Researcher: The target is a DUF1801 domain-containing protein from Nocardioides. Its site combines strand residues, including Met45, Arg49, Tyr68 and Arg92, with loop residues such as Tyr43, Asp44, Trp61 and Thr90. The binder is a nanobody, and numbering is sequential along each chain.

Target sequence: MARKFADVESYLASFPDDVRAVLEAVRRAVLRAVPDAEETIAYDMPTYRLDGTALVHFAGWTTFVSLYPMPVFEGALETELAAYRATRGTGRFPLDRPIPYDLIEQVVRAMAAARS

Starting nanobody: QVQLQESGGGLVQPGGSLRLSCAASGFTLDDFRLRWYRQAPGEEREFVAFIIVFADSTNYADSVKGRFTISRDNGKNTLYLQMNSLKPEDTAVYFCVATDIDNDDSWGQGTQVTVSS

Modeller: All structures and outcomes here are predicted, not measured, and real binding may differ. The starting nanobody has no reliable placement on the target. Each round makes swaps in the incumbent, the best design so far, and is compared with it.

Researcher: Does Phe32Ala/Arg33Ser, in CDR1, push predicted affinity up or down?

Modeller: Up, by a lot. The binder now settles into place. Ser33 lies against the target's Tyr43 and hydrogen-bonds to its backbone, while Ala32 just grazes it. Smaller side chains may let the loop approach, though neither swap can be credited alone. This becomes the incumbent.

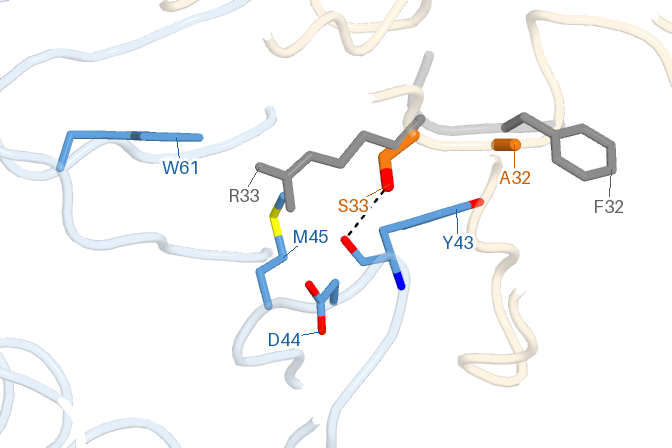
Phe32Ala/Arg33Ser near target Tyr43, Asp44, Met45 and Trp61, with old side chains gray, new ones orange and target residues blue. Here and below, any dashes link polar atoms that lie close in one sampled model; the text goes by what most predictions agree on, which may be fewer bonds.

Researcher: Is Ile52Val/Asp56Ile, in CDR2, predicted to be the better binder?

Modeller: No, predicted much worse, with no dependable placement. In the incumbent, Ile52 rests on the target's Tyr43 and Tyr68, and Asp56 brushes its Thr87. Valine may be too short for those rings, or isoleucine may suit a lightly contacting position poorly.

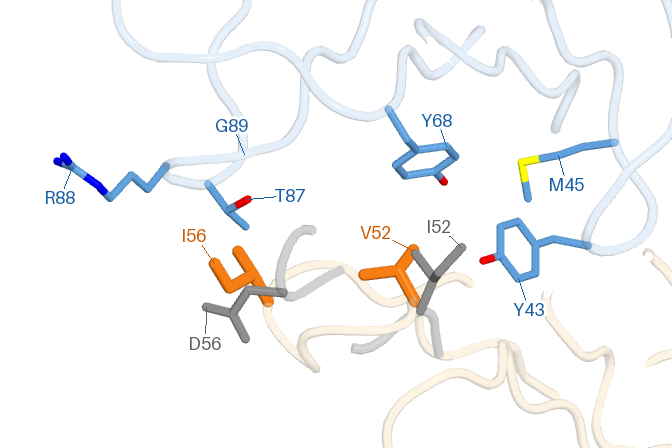
Ile52Val/Asp56Ile laid onto the incumbent's pose, near target Tyr43, Tyr68 and Thr87.

Researcher: Is binding preserved, improved or reduced following Phe50Met/Asp100Trp?

Modeller: Greatly reduced in the prediction, and the binding mode becomes uncertain. CDR2's Phe50 sits among the target's Met45, Trp61 and Tyr68, a patch flexible methionine may fill less well. Asp100, in CDR3, makes a backbone hydrogen bond with target Tyr43, which bulky tryptophan could disturb.

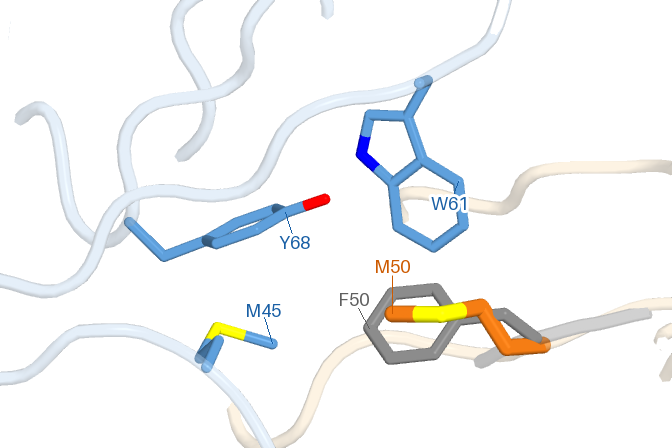
Phe50Met laid onto the incumbent's pose, with target Met45, Trp61 and Tyr68.

Researcher: What is the expected affinity change for Thr28Leu/Ser57Val?

Modeller: A large expected decrease, with no settled pose. Thr28, in CDR1, has no lasting target contact, whereas CDR2's Ser57 touches the target's Tyr68 and Thr90. A nonpolar group may be unwelcome beside those hydroxyl-bearing residues, but an indirect effect from position 28 is also possible.

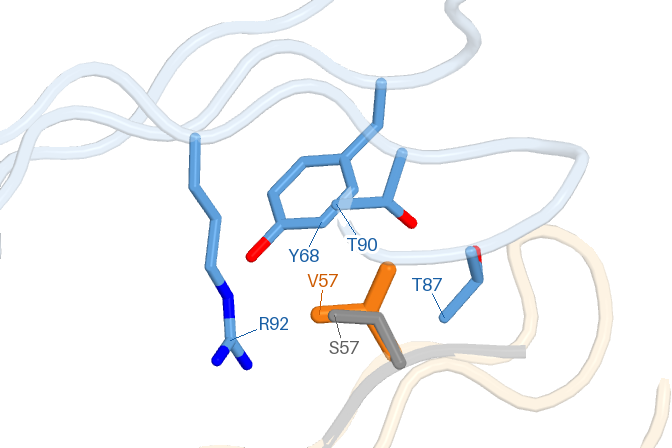
Ser57Val laid onto the incumbent's pose, near target Tyr68, Thr90 and Arg92.

Researcher: Is binding lower or higher after Phe54Ser?

Modeller: Much lower, as modelled. This CDR2 ring lies against the target's Tyr43, His57 and Tyr68; serine only skims Tyr43. The binder shifts, and Ser33 loses its hydrogen bond to the target. The ring appears to hold the interface in register.

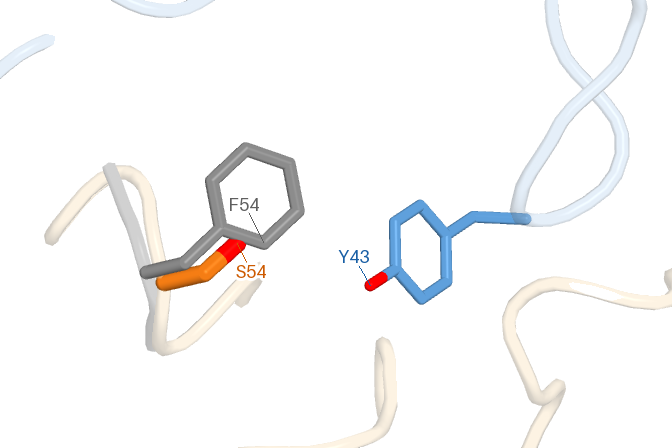
Phe54Ser beside target Tyr43, with the old binder laid onto the new pose.

Researcher: Is Ser57Leu/Asn59Lys a gain or a loss for binding?

Modeller: Seemingly a large loss in predicted binding. Leu57 leaves the target's Tyr68 and Thr90 for its Trp61 and Phe64, the pair that Asn59 touches in the incumbent. Lys59 keeps only Trp61, and the binder's Phe47 loses that tryptophan. Leucine may be displacing useful packing, although lysine could share the blame.

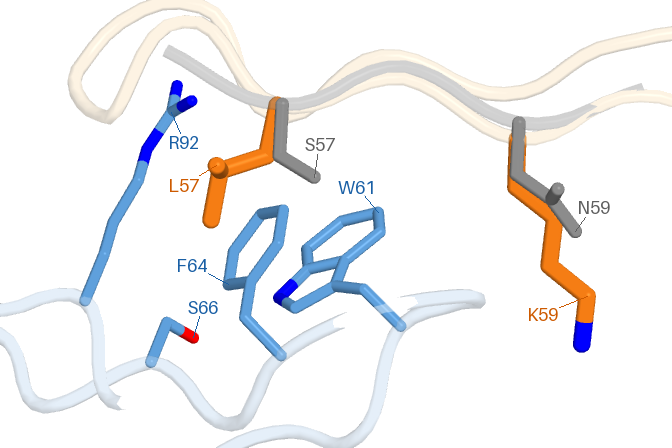
Ser57Leu/Asn59Lys near target Trp61, Phe64 and Arg92, with the old binder laid onto the new pose.

Researcher: Does Ser33Leu move affinity up or down?

Modeller: Sharply down, by prediction. Leucine still touches the target's Tyr43 but has no hydroxyl to bond with its backbone. The binder's Arg35, Phe50 and Ile52 also lose contacts, suggesting that this spot needs something small and polar.

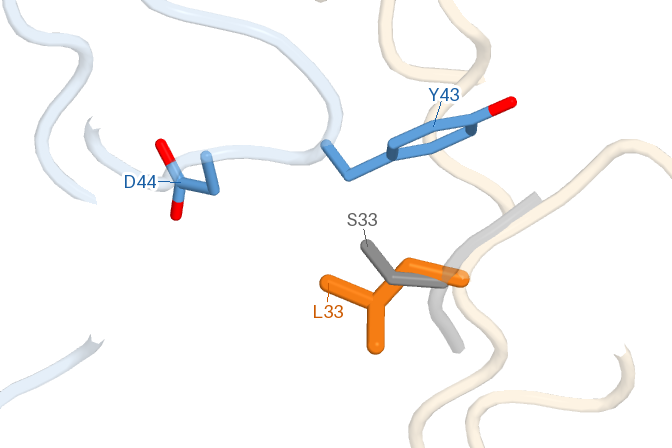
Ser33Leu beside target Tyr43 and Asp44.

Researcher: Is Ala55Asn/Asn103Leu predicted to bind better?

Modeller: No, predicted far worse, with no trustworthy placement. CDR2's Ala55 nestles against target Tyr68, its backbone bonding to Thr87 and Thr90. CDR3's Asn103 contacts the target's Ile41 and Ala42 and hydrogen-bonds to its Lys4 and the backbone of Asp44. Asparagine might crowd the first spot, and leucine's side chain cannot hydrogen-bond at the second.

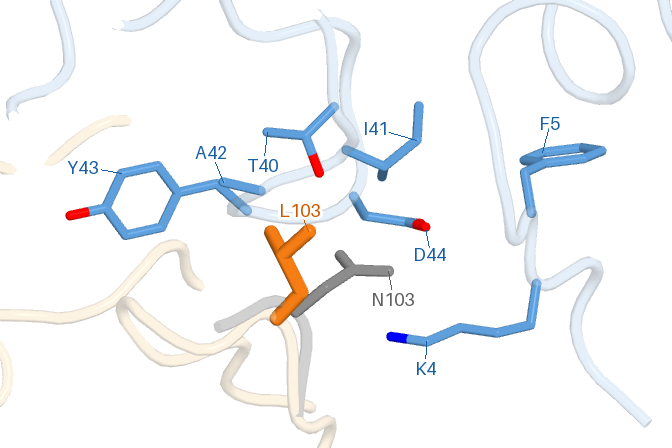
Asn103Leu laid onto the incumbent's pose, near target Lys4, Ile41, Ala42 and Asp44.

Researcher: Does Ile101Leu preserve, improve or reduce binding?

Modeller: It improves predicted binding, and becomes the incumbent. Both versions of this CDR3 residue lean on the target's Tyr43 and bond through their backbone to its Arg49. The binder's Phe54 actually loses touch with target His57, so the contacts don't explain the gain.

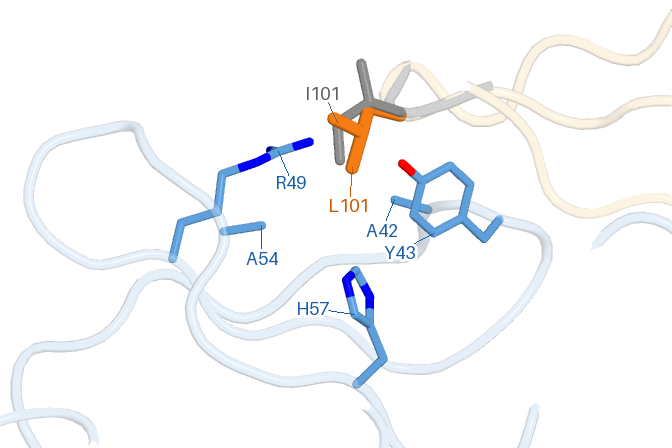
Ile101Leu near target Tyr43, Arg49 and His57.

Researcher: What affinity change is expected from Arg35Asn?

Modeller: A steep predicted decrease. Arg35 forms a salt bridge with the target's Asp44 and a hydrogen bond to the backbone of Tyr43. Asparagine, shorter and uncharged, keeps no stable contact. Both reach and positive charge probably matter.

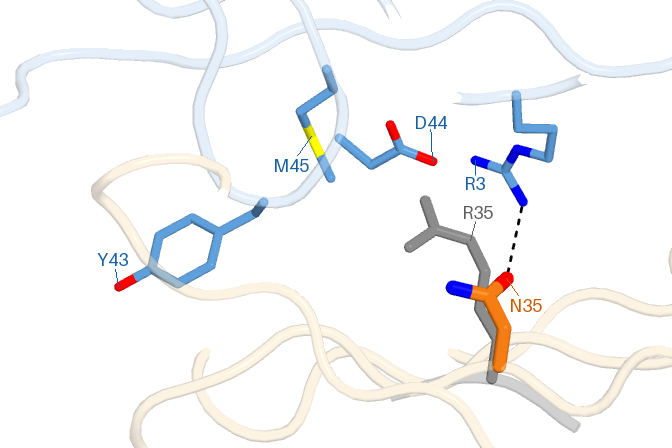
Arg35Asn near target Tyr43, Asp44 and Met45.

Researcher: After Ala55Tyr/Thr99Ser, is binding lower or higher?

Modeller: Lower, in the model. Tyr55 contacts the target's Tyr68, Pro69 and Thr90 but lacks alanine's backbone hydrogen bonds, and neighbouring Phe54 comes off target Tyr43 and Tyr68. Ser99 keeps threonine's contacts with target Tyr43 and Asp44. That points toward the tyrosine's bulk, without isolating it.

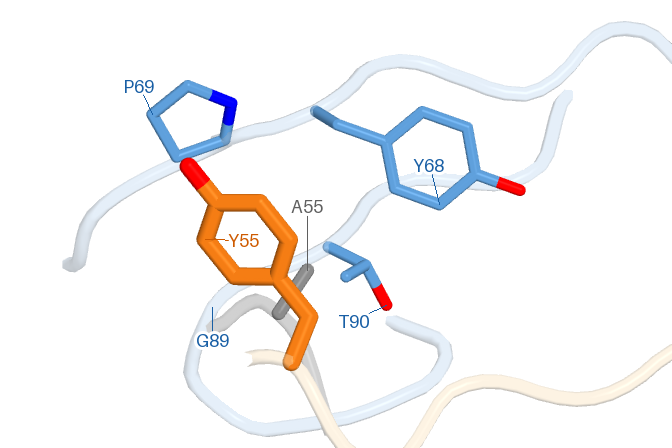
Ala55Tyr with target Tyr68, Pro69, Gly89 and Thr90.

Researcher: Would you call Ser33Phe/Thr58Asp a gain or a loss?

Modeller: A heavy predicted loss. Phe33 spreads across the target's Tyr43, Met45 and Trp61, giving up serine's hydrogen bond. Asp58 loses threonine's backbone bond to target Arg92. The binder shifts and its Arg35 salt bridge breaks, so the added hydrophobic contact seems poor compensation.

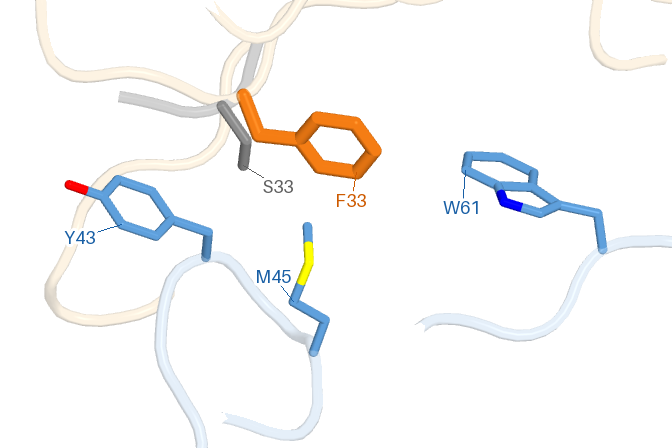
Ser33Phe with target Tyr43, Met45 and Trp61.

Researcher: Does Asp100Met send affinity up or down?

Modeller: Down, according to the prediction. The backbone hydrogen bond with the target's Tyr43 survives, and the binder's Phe50 loses contact with target Tyr68. Aspartate may help shape CDR3, but the contacts offer no clear explanation.

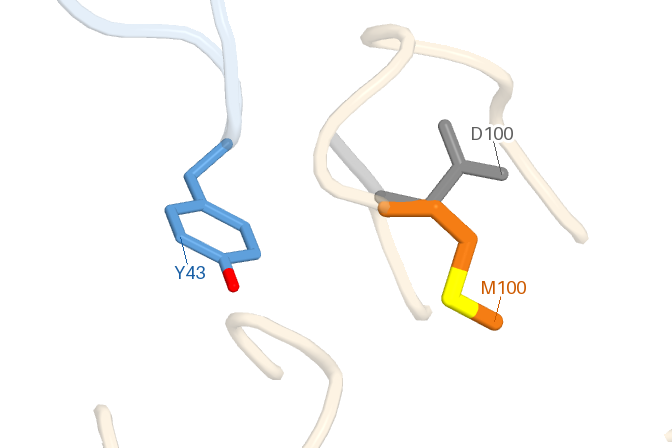
Asp100Met beside target Tyr43.

Researcher: Is Ala55Gln predicted to make a better binder?

Modeller: No, predicted much worse. Glutamine hydrogen-bonds to the target's Thr90 but forfeits alanine's contact with Tyr68 and backbone bond to Thr87. The binder's Arg35 and Ile52 also lose interactions with target Tyr43. This single swap supports the idea that position 55 has little room.

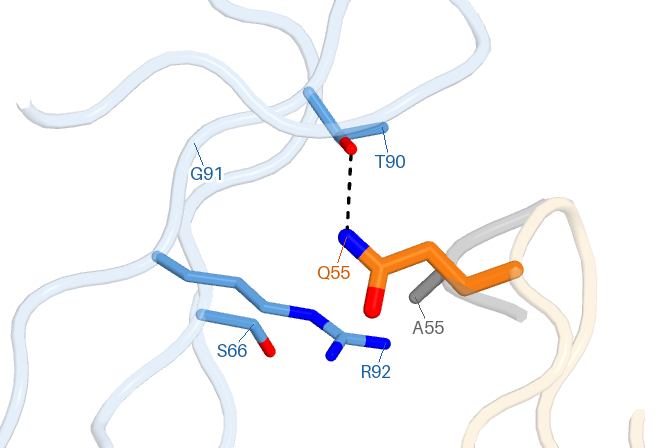
Ala55Gln near target Thr90 and Arg92, with the old binder laid onto the new pose.

Researcher: Is binding preserved, improved or reduced with Ser57Asp/Asp105Glu?

Modeller: Improved, as computed, making this the incumbent. Asp57 keeps serine's contacts with the target's Tyr68 and Thr90, adding a hydrogen bond to Tyr68 and a salt bridge with Arg92. In CDR3, Glu105 loses aspartate's salt bridge with target Lys4 and only brushes it and Met1. Asp57 is the likelier contributor, though the swaps come together.

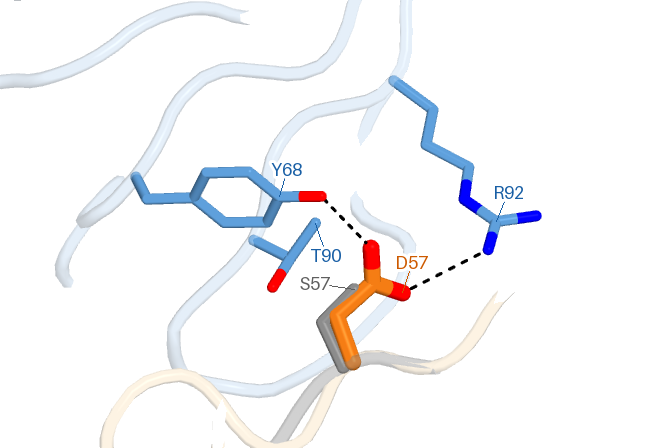
Ser57Asp with target Tyr68, Thr90 and Arg92.

Researcher: What is the expected affinity change with Phe54Arg/Ala55Pro?

Modeller: A large expected decrease. Phe54 rests on the target's Tyr43, Tyr68 and Pro69, whereas arginine finds no lasting partner. Pro55 stays against target Tyr68 and Gly89 but loses the backbone bonds to Thr87 and Thr90. Proline has no backbone NH to donate, so both swaps plausibly hurt.

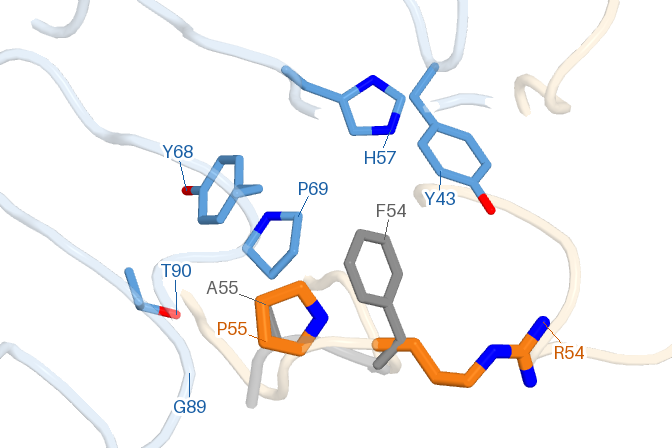
Phe54Arg/Ala55Pro near target Tyr43, Tyr68, Pro69 and Thr90.

Researcher: Is binding lower or higher following Ser33Tyr/Leu101Arg?

Modeller: Far lower, in the prediction. Tyr33 touches the target's Tyr43, Asp44 and Trp61, but serine's hydrogen bond goes, as does binder Arg35's bond to Tyr43. Arg101 retains leucine's contacts, though it brings positive charge near target Arg49. The pattern resembles the other enlargements at position 33, without clearing arginine.

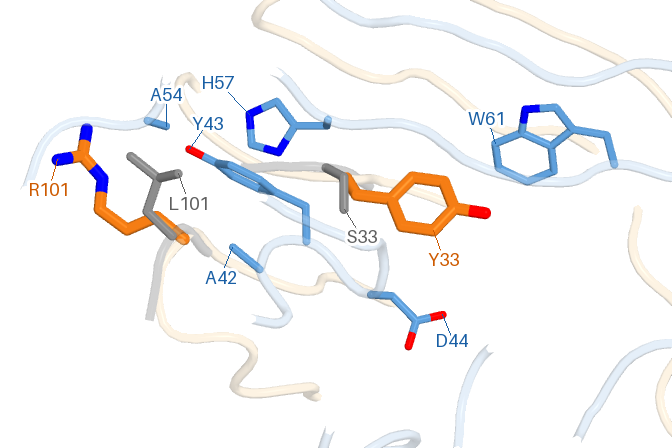
Ser33Tyr/Leu101Arg near target Tyr43, Asp44 and Trp61.

Researcher: Which design comes out best overall?

Modeller: The one carrying Phe32Ala/Arg33Ser/Ser57Asp/Ile101Leu/Asp105Glu. It is predicted to bind far better than the start, with a confidently modelled interface.

Its sequence: QVQLQESGGGLVQPGGSLRLSCAASGFTLDDASLRWYRQAPGEEREFVAFIIVFADDTNYADSVKGRFTISRDNGKNTLYLQMNSLKPEDTAVYFCVATDLDNDESWGQGTQVTVSS

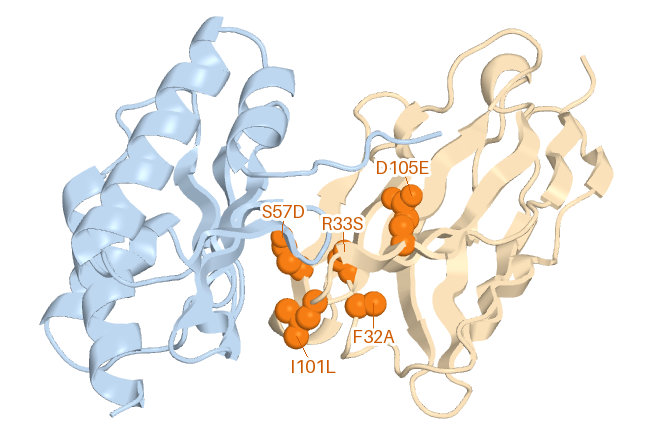
The final complex, with the target pale blue, the binder pale orange and side chains that differ from the start as orange spheres.

Researcher: What does this target want from a binder?

Modeller: The predictions favor surrounding the target's Tyr43 with all three CDRs. On the binder, that means small, polar Ser33 bonding to the tyrosine's backbone, long, positive Arg35 reaching target Asp44, and leucine rather than isoleucine at 101. Aspartate beats methionine at 100, for unclear reasons.

They also favor an aromatic ring at binder position 54, against the target's Tyr43 and Tyr68, followed by compact Ala55 with its backbone free to hydrogen-bond. An acidic residue at 57 appears to suit target Arg92. Hydrophobic Phe50 and Ile52 and polar Asn103 look worth keeping too, although the evidence for these and for 57 comes only from paired swaps.

The predictions disfavor bulk at binder positions 33 and 55, hydrophobic replacements at 57, and giving up the ring at 54 or the arginine at 35. New contacts seldom appear to repay the loss of the hydrogen bonds and packing that position the loops.